User: The target is a bacterial phosphotyrosine protein phosphatase I domain-containing protein: MNLLFICSQNKRRSLTAEKIFNGYNGHRAYSAGTESNSRIKVTPGLLKQADIIFCMEKKHVRRIREKYPDIVDGKKLICLNIHDDYEFMDRELQELLESYVYEYIS

The starting nanobody is: QWQLVESGGGLVQAGGSLRLSCTASGFTYPIYVEAWYRQTAGNEREWVAFIDDRDYTYYAKSVKGRFTISRDNAKNTVYLQMNSLKPEDTAVYYCATFTEDEDGDIDEHWGQGTPVTVSS

Here is the predicted structure of the unmutated complex.
């Protein structure tokens, strides 16, 4: 499956998720941010190719539904409720990501 | 300028052990996180283990308890000790480093890879 992880700036939370889940069980993971200063910004193409979209917070869910409703309406979309409290590859962040994400990607 | 050199790969029988090494040089920013990934043909690189700048370690589920990542800062070298190897561990193993630039952006750097084959 193609897994898309979304946070605000794609520098910490969603980038961490991409780096630990890409290749797991044959899946492809990629990540993007909702904000203009993101490392990689969300695009229609990234959304279209995703089989599951994981958003870190509800504000990310709302942002992509508002901006790309036709694409997102047909997608499996999961909100992880992981706040912007973690550095890249933070141990606690990785534990949260694994505990929340593995059930969807077995 | 920067360089990551892996070594220690080879052929080993199931149940055996290997130790991989990754030596870093020429980085202009501090190395924030060092990691091992592995890749089989037709698949993405899969995370195996990482070690952060405070020596905290974390492992992928498939290798936990069998693999150990460690670091020798005097040699700028990171090791992956692989014990109880299985045929499923057969892959090209890549060393990766992640640096943070002055703008807070994460840059990733990859070695050339060292092949590991585990025969039954």
């Amino acid at each position: 499956m193609n897994l898309l992880f979304i946070c605000s700036q794609n520098k910490r939370r969603s980038l961490t998720a991409e780096k630990i889940f890409n290749g797991y069980n044959g899946h492809r993971a990629y990540s993007a941010g909702t904000e203009s200063n993101s490392r990689i910004k969300v695009t229609p193409g990234l959304l279209k190719q995703a089989d599951i979209i994981f958003c870190m917070e509800k504000k990310h869910v709302r942002r992509i539904r508002e901006k790309y409703p036709d694409i997102v309406d047909g997608k499996k979309l999961i909100c992880l409720n992981i706040h912007d409290d973690y550095e890249f590859m933070d141990r606690e962040l990785q534990e949260l990501l694994e505990s929340y994400v593995y059930e969807y990607i077995s | 300028q920067w360089q990551l050199v892996e070594s220690g790969g080879g052929l080993v029988q199931a149940g055996g052990s290997l130790r991989l090494s990754c030596t870093a040089s020429g980085f202009t920013y501090p190395i924030y996180v060092e990691a091992w990934y592995r890749q089989t043909a037709g698949n993405e690189r899969e995370w195996v283990a990482f070690i952060d700048d405070r020596d905290y370690t974390y492992y992928a589920k498939s290798v936990k308890g069998r693999f150990t990542i460690s670091r020798d800062n005097a040699k700028n070298t990171v090791y992956l000790q692989m014990n109880s190897l299985k045929p499923e561990d057969t892959a090209v193993y890549y060393c990766a480093t992640f640096t943070e630039d002055e703008d807070g952006d994460i840059d990733e750097h990859w070695g050339q890879g060292t092949p590991v084959t585990v025969s039954s």

Where do they meet?

Reply: The modelled site includes target Lys11 to Arg28, with several basic residues, and target Glu87 to Tyr102, where Phe88 and Met89 offer hydrophobic surface. Both the nanobody's CDR loops and its framework take part. Every structure and outcome here is computed, and none rests on a binding measurement. Numbering runs sequentially along each chain rather than by an antibody scheme.

User: Call the best nanobody so far the template. What does p.Tyr58His do in CDR2?

Reply: Predicted affinity rises, and this mutant becomes the template. Histidine keeps tyrosine's contact with target Gln94 and its hydrogen bond to target Glu98, giving up target Glu95. The smaller ring may fit this helix more easily.

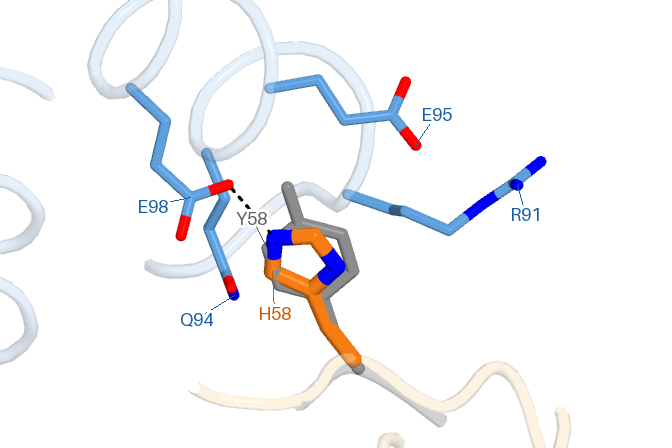
The p.Tyr58His site, with the old side chain gray, the new one orange, and target Arg91, Gln94, Glu95 and Glu98 blue. Dashes in these pictures mark polar contacts in a single prediction; a bond that most other predictions lack is treated as absent in the text.

User: What about p.Phe50Tyr in CDR2 with p.Glu100Asp and p.Gly104Leu in CDR3?

Reply: The mutant ranks far lower, with no reliable binding arrangement. In the template, Phe50 rests against target Met89 and Gln94, Glu100 lies near target Glu87, and Gly104 grazes target Lys11. A buried hydroxyl or a less flexible loop could be responsible, but the effects cannot be separated.

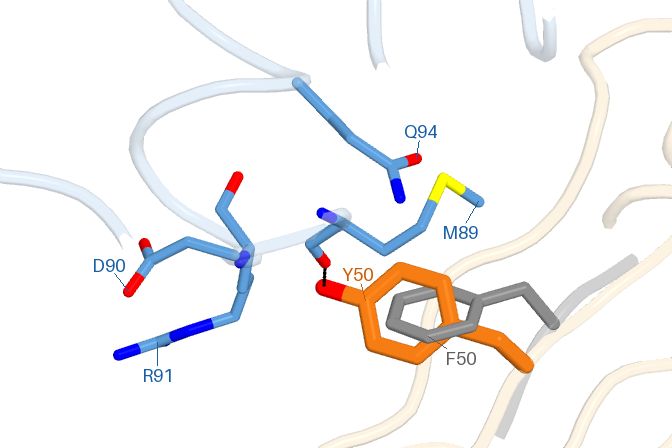
The p.Phe50Tyr site with target Met89, Asp90, Arg91 and Gln94.

User: And p.Asp103Gly in CDR3?

Reply: Predicted affinity holds steady, so the template stays. Either residue only brushes target Lys11, suggesting that the carboxylate adds little.

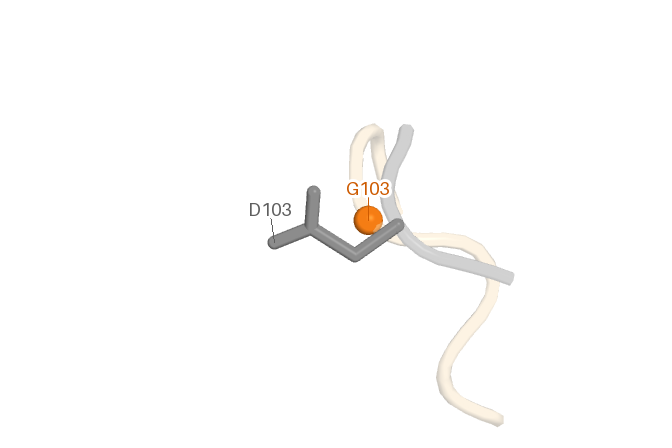
The p.Asp103Gly site, with no target residue close enough to draw.

User: How does p.Asp103Ile compare?

Reply: It scores below the template. Contact with target Lys11 stays marginal and does not explain the loss. Since glycine is tolerated, a branched hydrophobic side chain may suit this loop poorly.

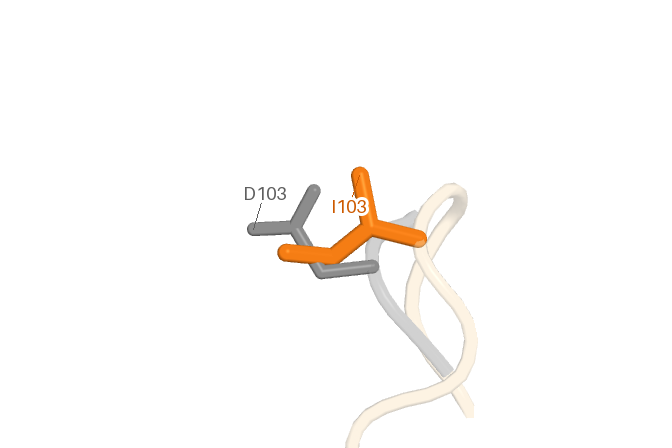
The p.Asp103Ile site, with no target residue in range.

User: What does p.Glu100Lys do?

Reply: It brings a predicted gain and is carried forward. The nanobody's glutamate faces the like charge of target Glu87, whereas lysine forms a salt bridge with it, plausibly turning repulsion into attraction in this template.

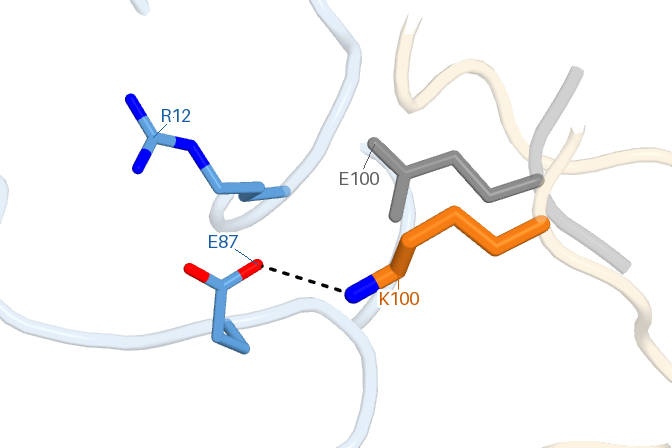
The p.Glu100Lys site with target Arg12 and Glu87.

User: What happens with p.His58Gly?

Reply: Predicted affinity increases, giving a new template. Glycine loses the hydrogen bond to target Glu98 and hardly reaches target Gln94. However, nanobody Trp47 now meets target Gln94, and nanobody Phe50 replaces Tyr56 against target Arg91. Removing the side chain may let its neighbours settle against the helix.

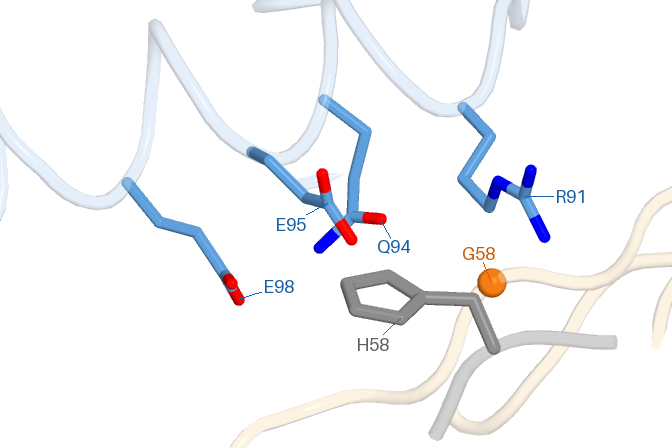
The p.His58Gly site with target Arg91, Gln94, Glu95 and Glu98.

User: And p.Tyr56Ser, nearby in CDR2?

Reply: Predicted affinity falls sharply, so tyrosine stays. Both residues merely skim target Arg91, which leaves the drop unexplained.

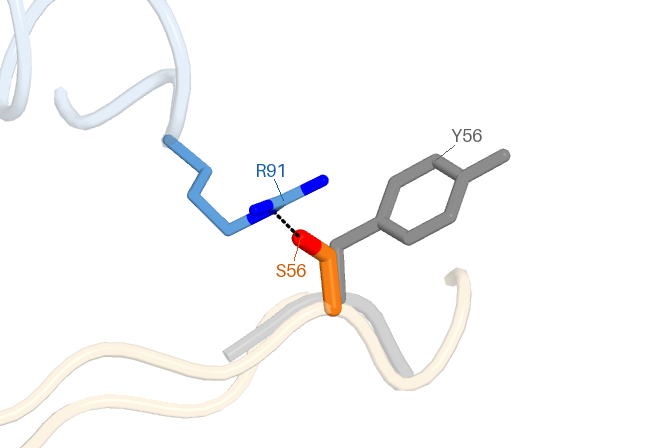
The p.Tyr56Ser site with target Arg91.

User: What about p.Tyr32Ala in CDR1 with p.Asp52Ser and p.Gly58Asn in CDR2?

Reply: This mutant ranks lower. Ala32 loses tyrosine's packing against target Phe88, while position 52 has no lasting contact either way. Asn58 hydrogen bonds to target Gln94, but nanobody Trp47 and Phe50 lose target Gln94 and Arg91, respectively. Lost packing may outweigh the new bond, though no substitution is isolated.

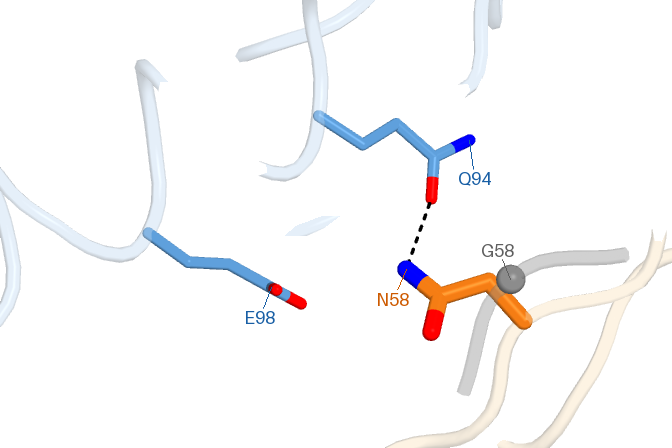
The p.Gly58Asn site with target Gln94 and Glu98.

User: How does p.Tyr56Gln fare with p.Phe98Met and p.Asp105Trp in CDR3?

Reply: The predicted loss is large, and the complex cannot be modelled with confidence. In the template, Tyr56 grazes target Arg91, Phe98 lies against target Lys19 and Phe88, and Asp105 pairs with target Lys11. Removing an interface ring and a salt bridge together may cost too much.

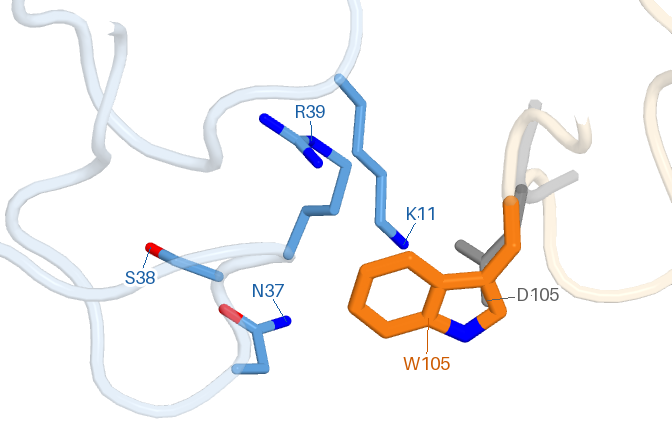
The p.Asp105Trp site with target Lys11, Asn37, Ser38 and Arg39.

User: And p.Phe50Ile, p.Tyr59Trp and p.Phe98Met?

Reply: The mutant scores far below the template, and its placement is uncertain. It removes the Phe50 ring from target Met89, Arg91 and Gln94, and the Phe98 ring from target Lys19 and Phe88. It also enlarges CDR2 residue 59, at the fringe of target Gln94 and Glu98. Two large losses share p.Phe98Met, which is suggestive but not proof.

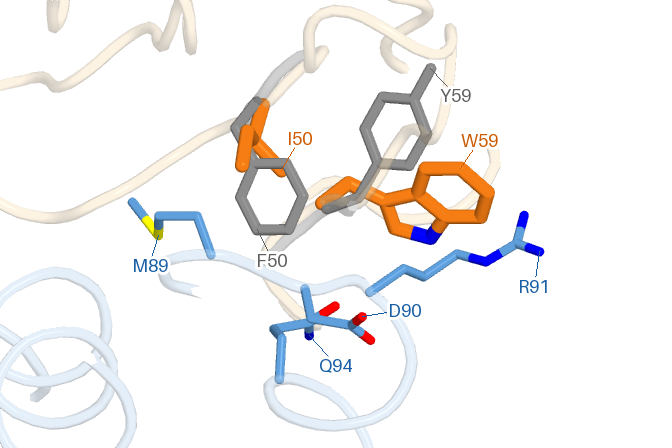
The p.Phe50Ile and p.Tyr59Trp sites, overlaid on the template's pose, with target Met89, Asp90, Arg91 and Gln94.

User: Does p.Asp53Ser in CDR2 matter?

Reply: It ranks about level and is not kept. Neither side chain makes a persistent contact with the target.

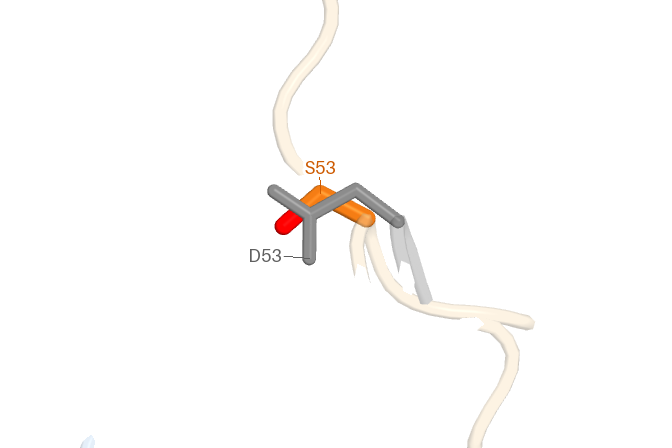
The p.Asp53Ser site, with no target residue near enough to show.

User: What about its neighbour, p.Arg54Lys?

Reply: Predicted affinity is essentially unchanged, and arginine stays. Both residues are positive, and neither engages the target steadily here. Nanobody Glu44 loses its hydrogen bond to target Asn22 at no apparent cost.

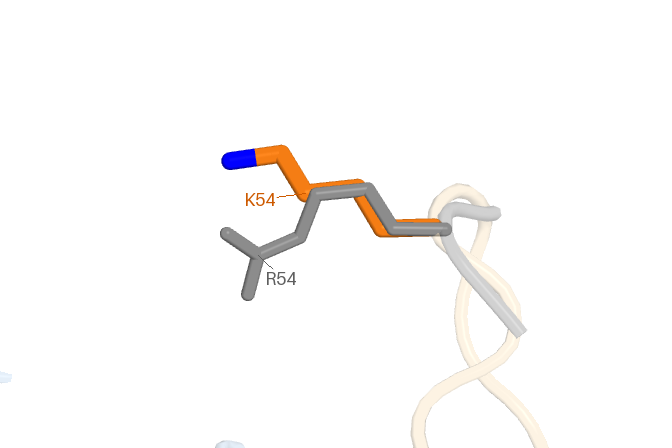
The p.Arg54Lys site, with no target residue in range.

User: What follows from p.Thr57Ile and p.Tyr59Arg in CDR2 with p.Glu108Arg in CDR3?

Reply: Predicted affinity decreases steeply, and no dependable pose emerges. The template's Thr57 only brushes target Arg91, and its Tyr59 is similarly peripheral, but Glu108 forms a salt bridge with target Lys19. Reversing that charge is a plausible cause, although the other substitutions may contribute.

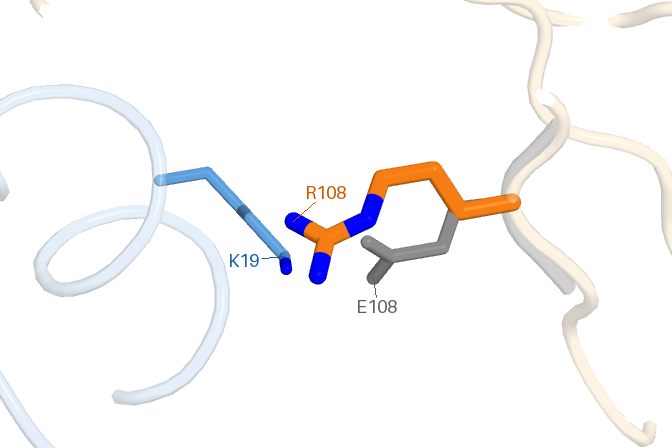
The p.Glu108Arg site, overlaid on the template's pose, with target Lys19.

User: And p.Tyr32Met, p.Phe50Thr and p.Tyr59His?

Reply: The mutant ranks higher, and all three enter the template. Flexible Met32 keeps contact with target Phe88 and also reaches target Glu87. Thr50 stays against target Met89, leaves target Arg91 and hydrogen bonds to target Gln94, which seems to suit this partly polar patch. His59 only grazes target Glu98. The credit belongs to the combination.

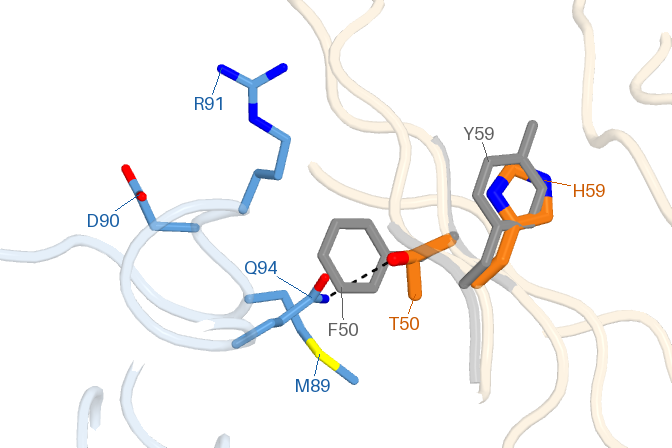
The p.Phe50Thr and p.Tyr59His sites with target Met89, Asp90, Arg91 and Gln94.

User: What does the reversal p.Lys100Glu do?

Reply: It scores about the same, and lysine stays. Glutamate loses the salt bridge to target Glu87, and nanobody Met32 loses contact with target Phe88. Lysine, however, sits near the like charge of target Arg12. Each charge thus has an unfavourable neighbour, and lysine's earlier advantage seems to depend on the template.

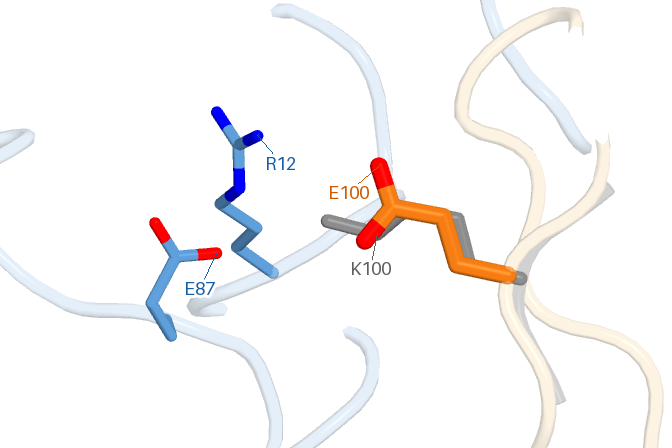
The p.Lys100Glu site with target Arg12 and Glu87.

User: And the reversal p.His59Tyr?

Reply: Predicted affinity hardly moves, so histidine remains. Both rings make only glancing contact with target Glu98. This suggests that the triple mutant's gain comes from position 32, position 50 or both.

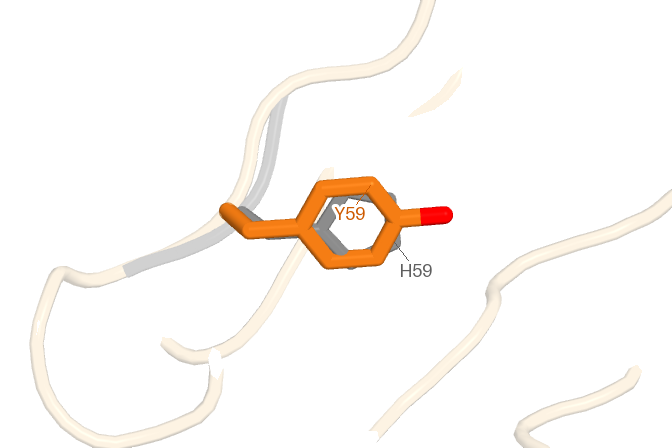
The p.His59Tyr site, with no target residue close enough to draw.

User: What about p.Tyr56Gln alone?

Reply: It ranks alongside the template and is not adopted. Glutamine skims target Arg91 as tyrosine does, so a ring appears unnecessary. Serine may be too short, although its loss occurs in a different template.

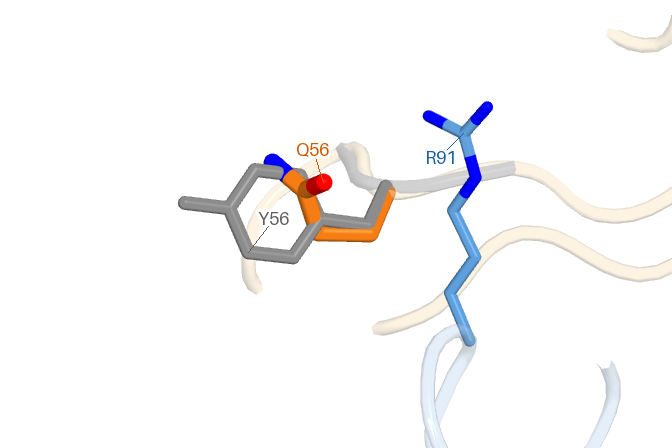
The p.Tyr56Gln site with target Arg91.

User: How do p.Thr50Ser, p.Gly58Asp and p.Ile106Arg fare together?

Reply: They give a large predicted loss, without a trustworthy pose. Serine lacks the threonine methyl that may help cover target Met89, and aspartate adds bulk and charge near target Gln94. Arginine puts a charge where CDR3's Ile106 nestles against target Leu15 and Phe88. Any of these could contribute.

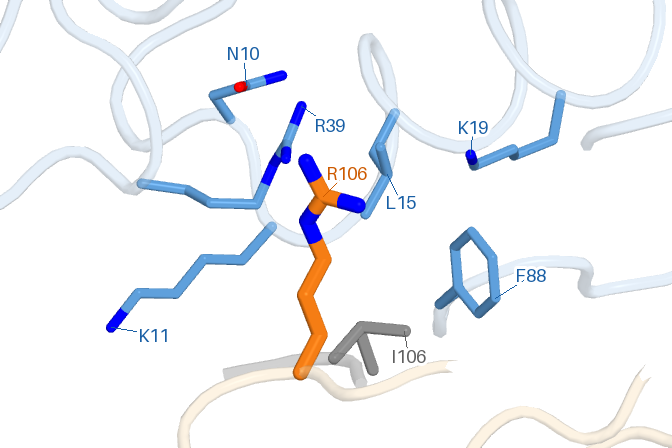
The p.Ile106Arg site, overlaid on the template's pose, with target residues including Lys11, Leu15, Lys19 and Phe88.

User: And p.Met32Ile?

Reply: Predicted affinity stays about the same, and methionine is retained. Isoleucine gives up packing against target Glu87 and scarcely reaches target Phe88, so close packing here appears dispensable.

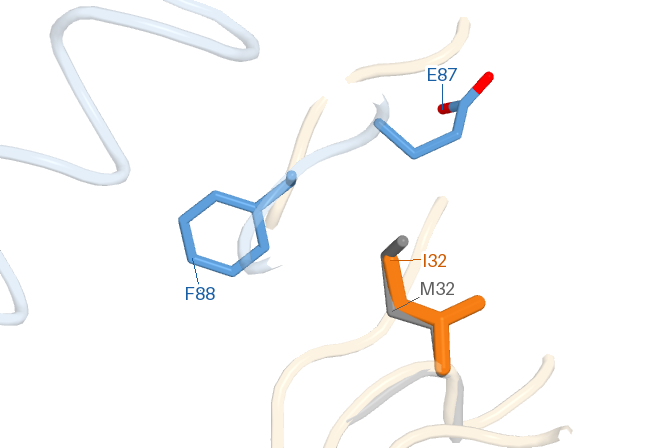
The p.Met32Ile site with target Glu87 and Phe88.

User: Which design is best overall?

Reply: The one carrying p.Tyr32Met, p.Phe50Thr, p.Tyr58Gly, p.Tyr59His and p.Glu100Lys ranks far higher than the start and has a confidently predicted interface: QWQLVESGGGLVQAGGSLRLSCTASGFTYPIMVEAWYRQTAGNEREWVATIDDRDYTGHAKSVKGRFTISRDNAKNTVYLQMNSLKPEDTAVYYCATFTKDEDGDIDEHWGQGTPVTVSS

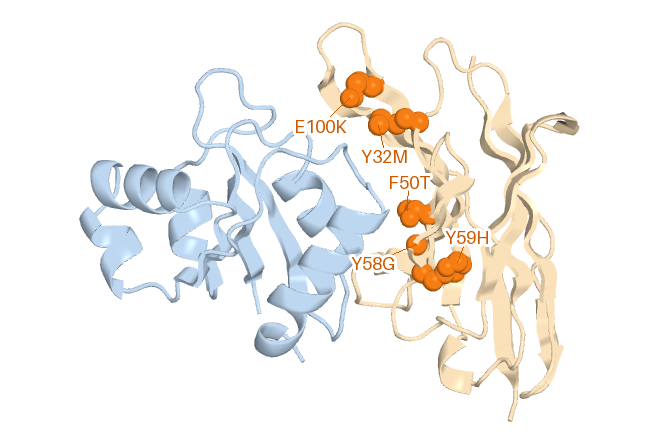
The final complex, with the target pale blue, the nanobody pale orange and side chains that differ from the start as orange spheres.

User: What does this target want from a binder?

Reply: The predictions favor a hydrophobic centre, with nanobody Phe98 and Ile106 on target Phe88, Val33 on target Met89, and Trp47 on target Ile20 and Gln94. Salt bridges surround it: nanobody Glu44, Asp105, Glu108 and Arg54 pair with target Arg28, Lys11, Lys19 and Asp90, respectively, though most of these positions are never varied alone. Nanobody Lys100 pairs with target Glu87, with a benefit that depends on context.

Beside target Gln94, the predictions favor glycine at nanobody position 58 and, probably, a small hydrogen-bonding threonine at 50. Nanobody positions 32, 53 and 59 allow some variation. Serine at 56 and isoleucine at 103 are disfavoured. On the weaker evidence of combined substitutions, so are removing the ring at 98, putting a charge at 106, and replacing the acids at 105 and 108.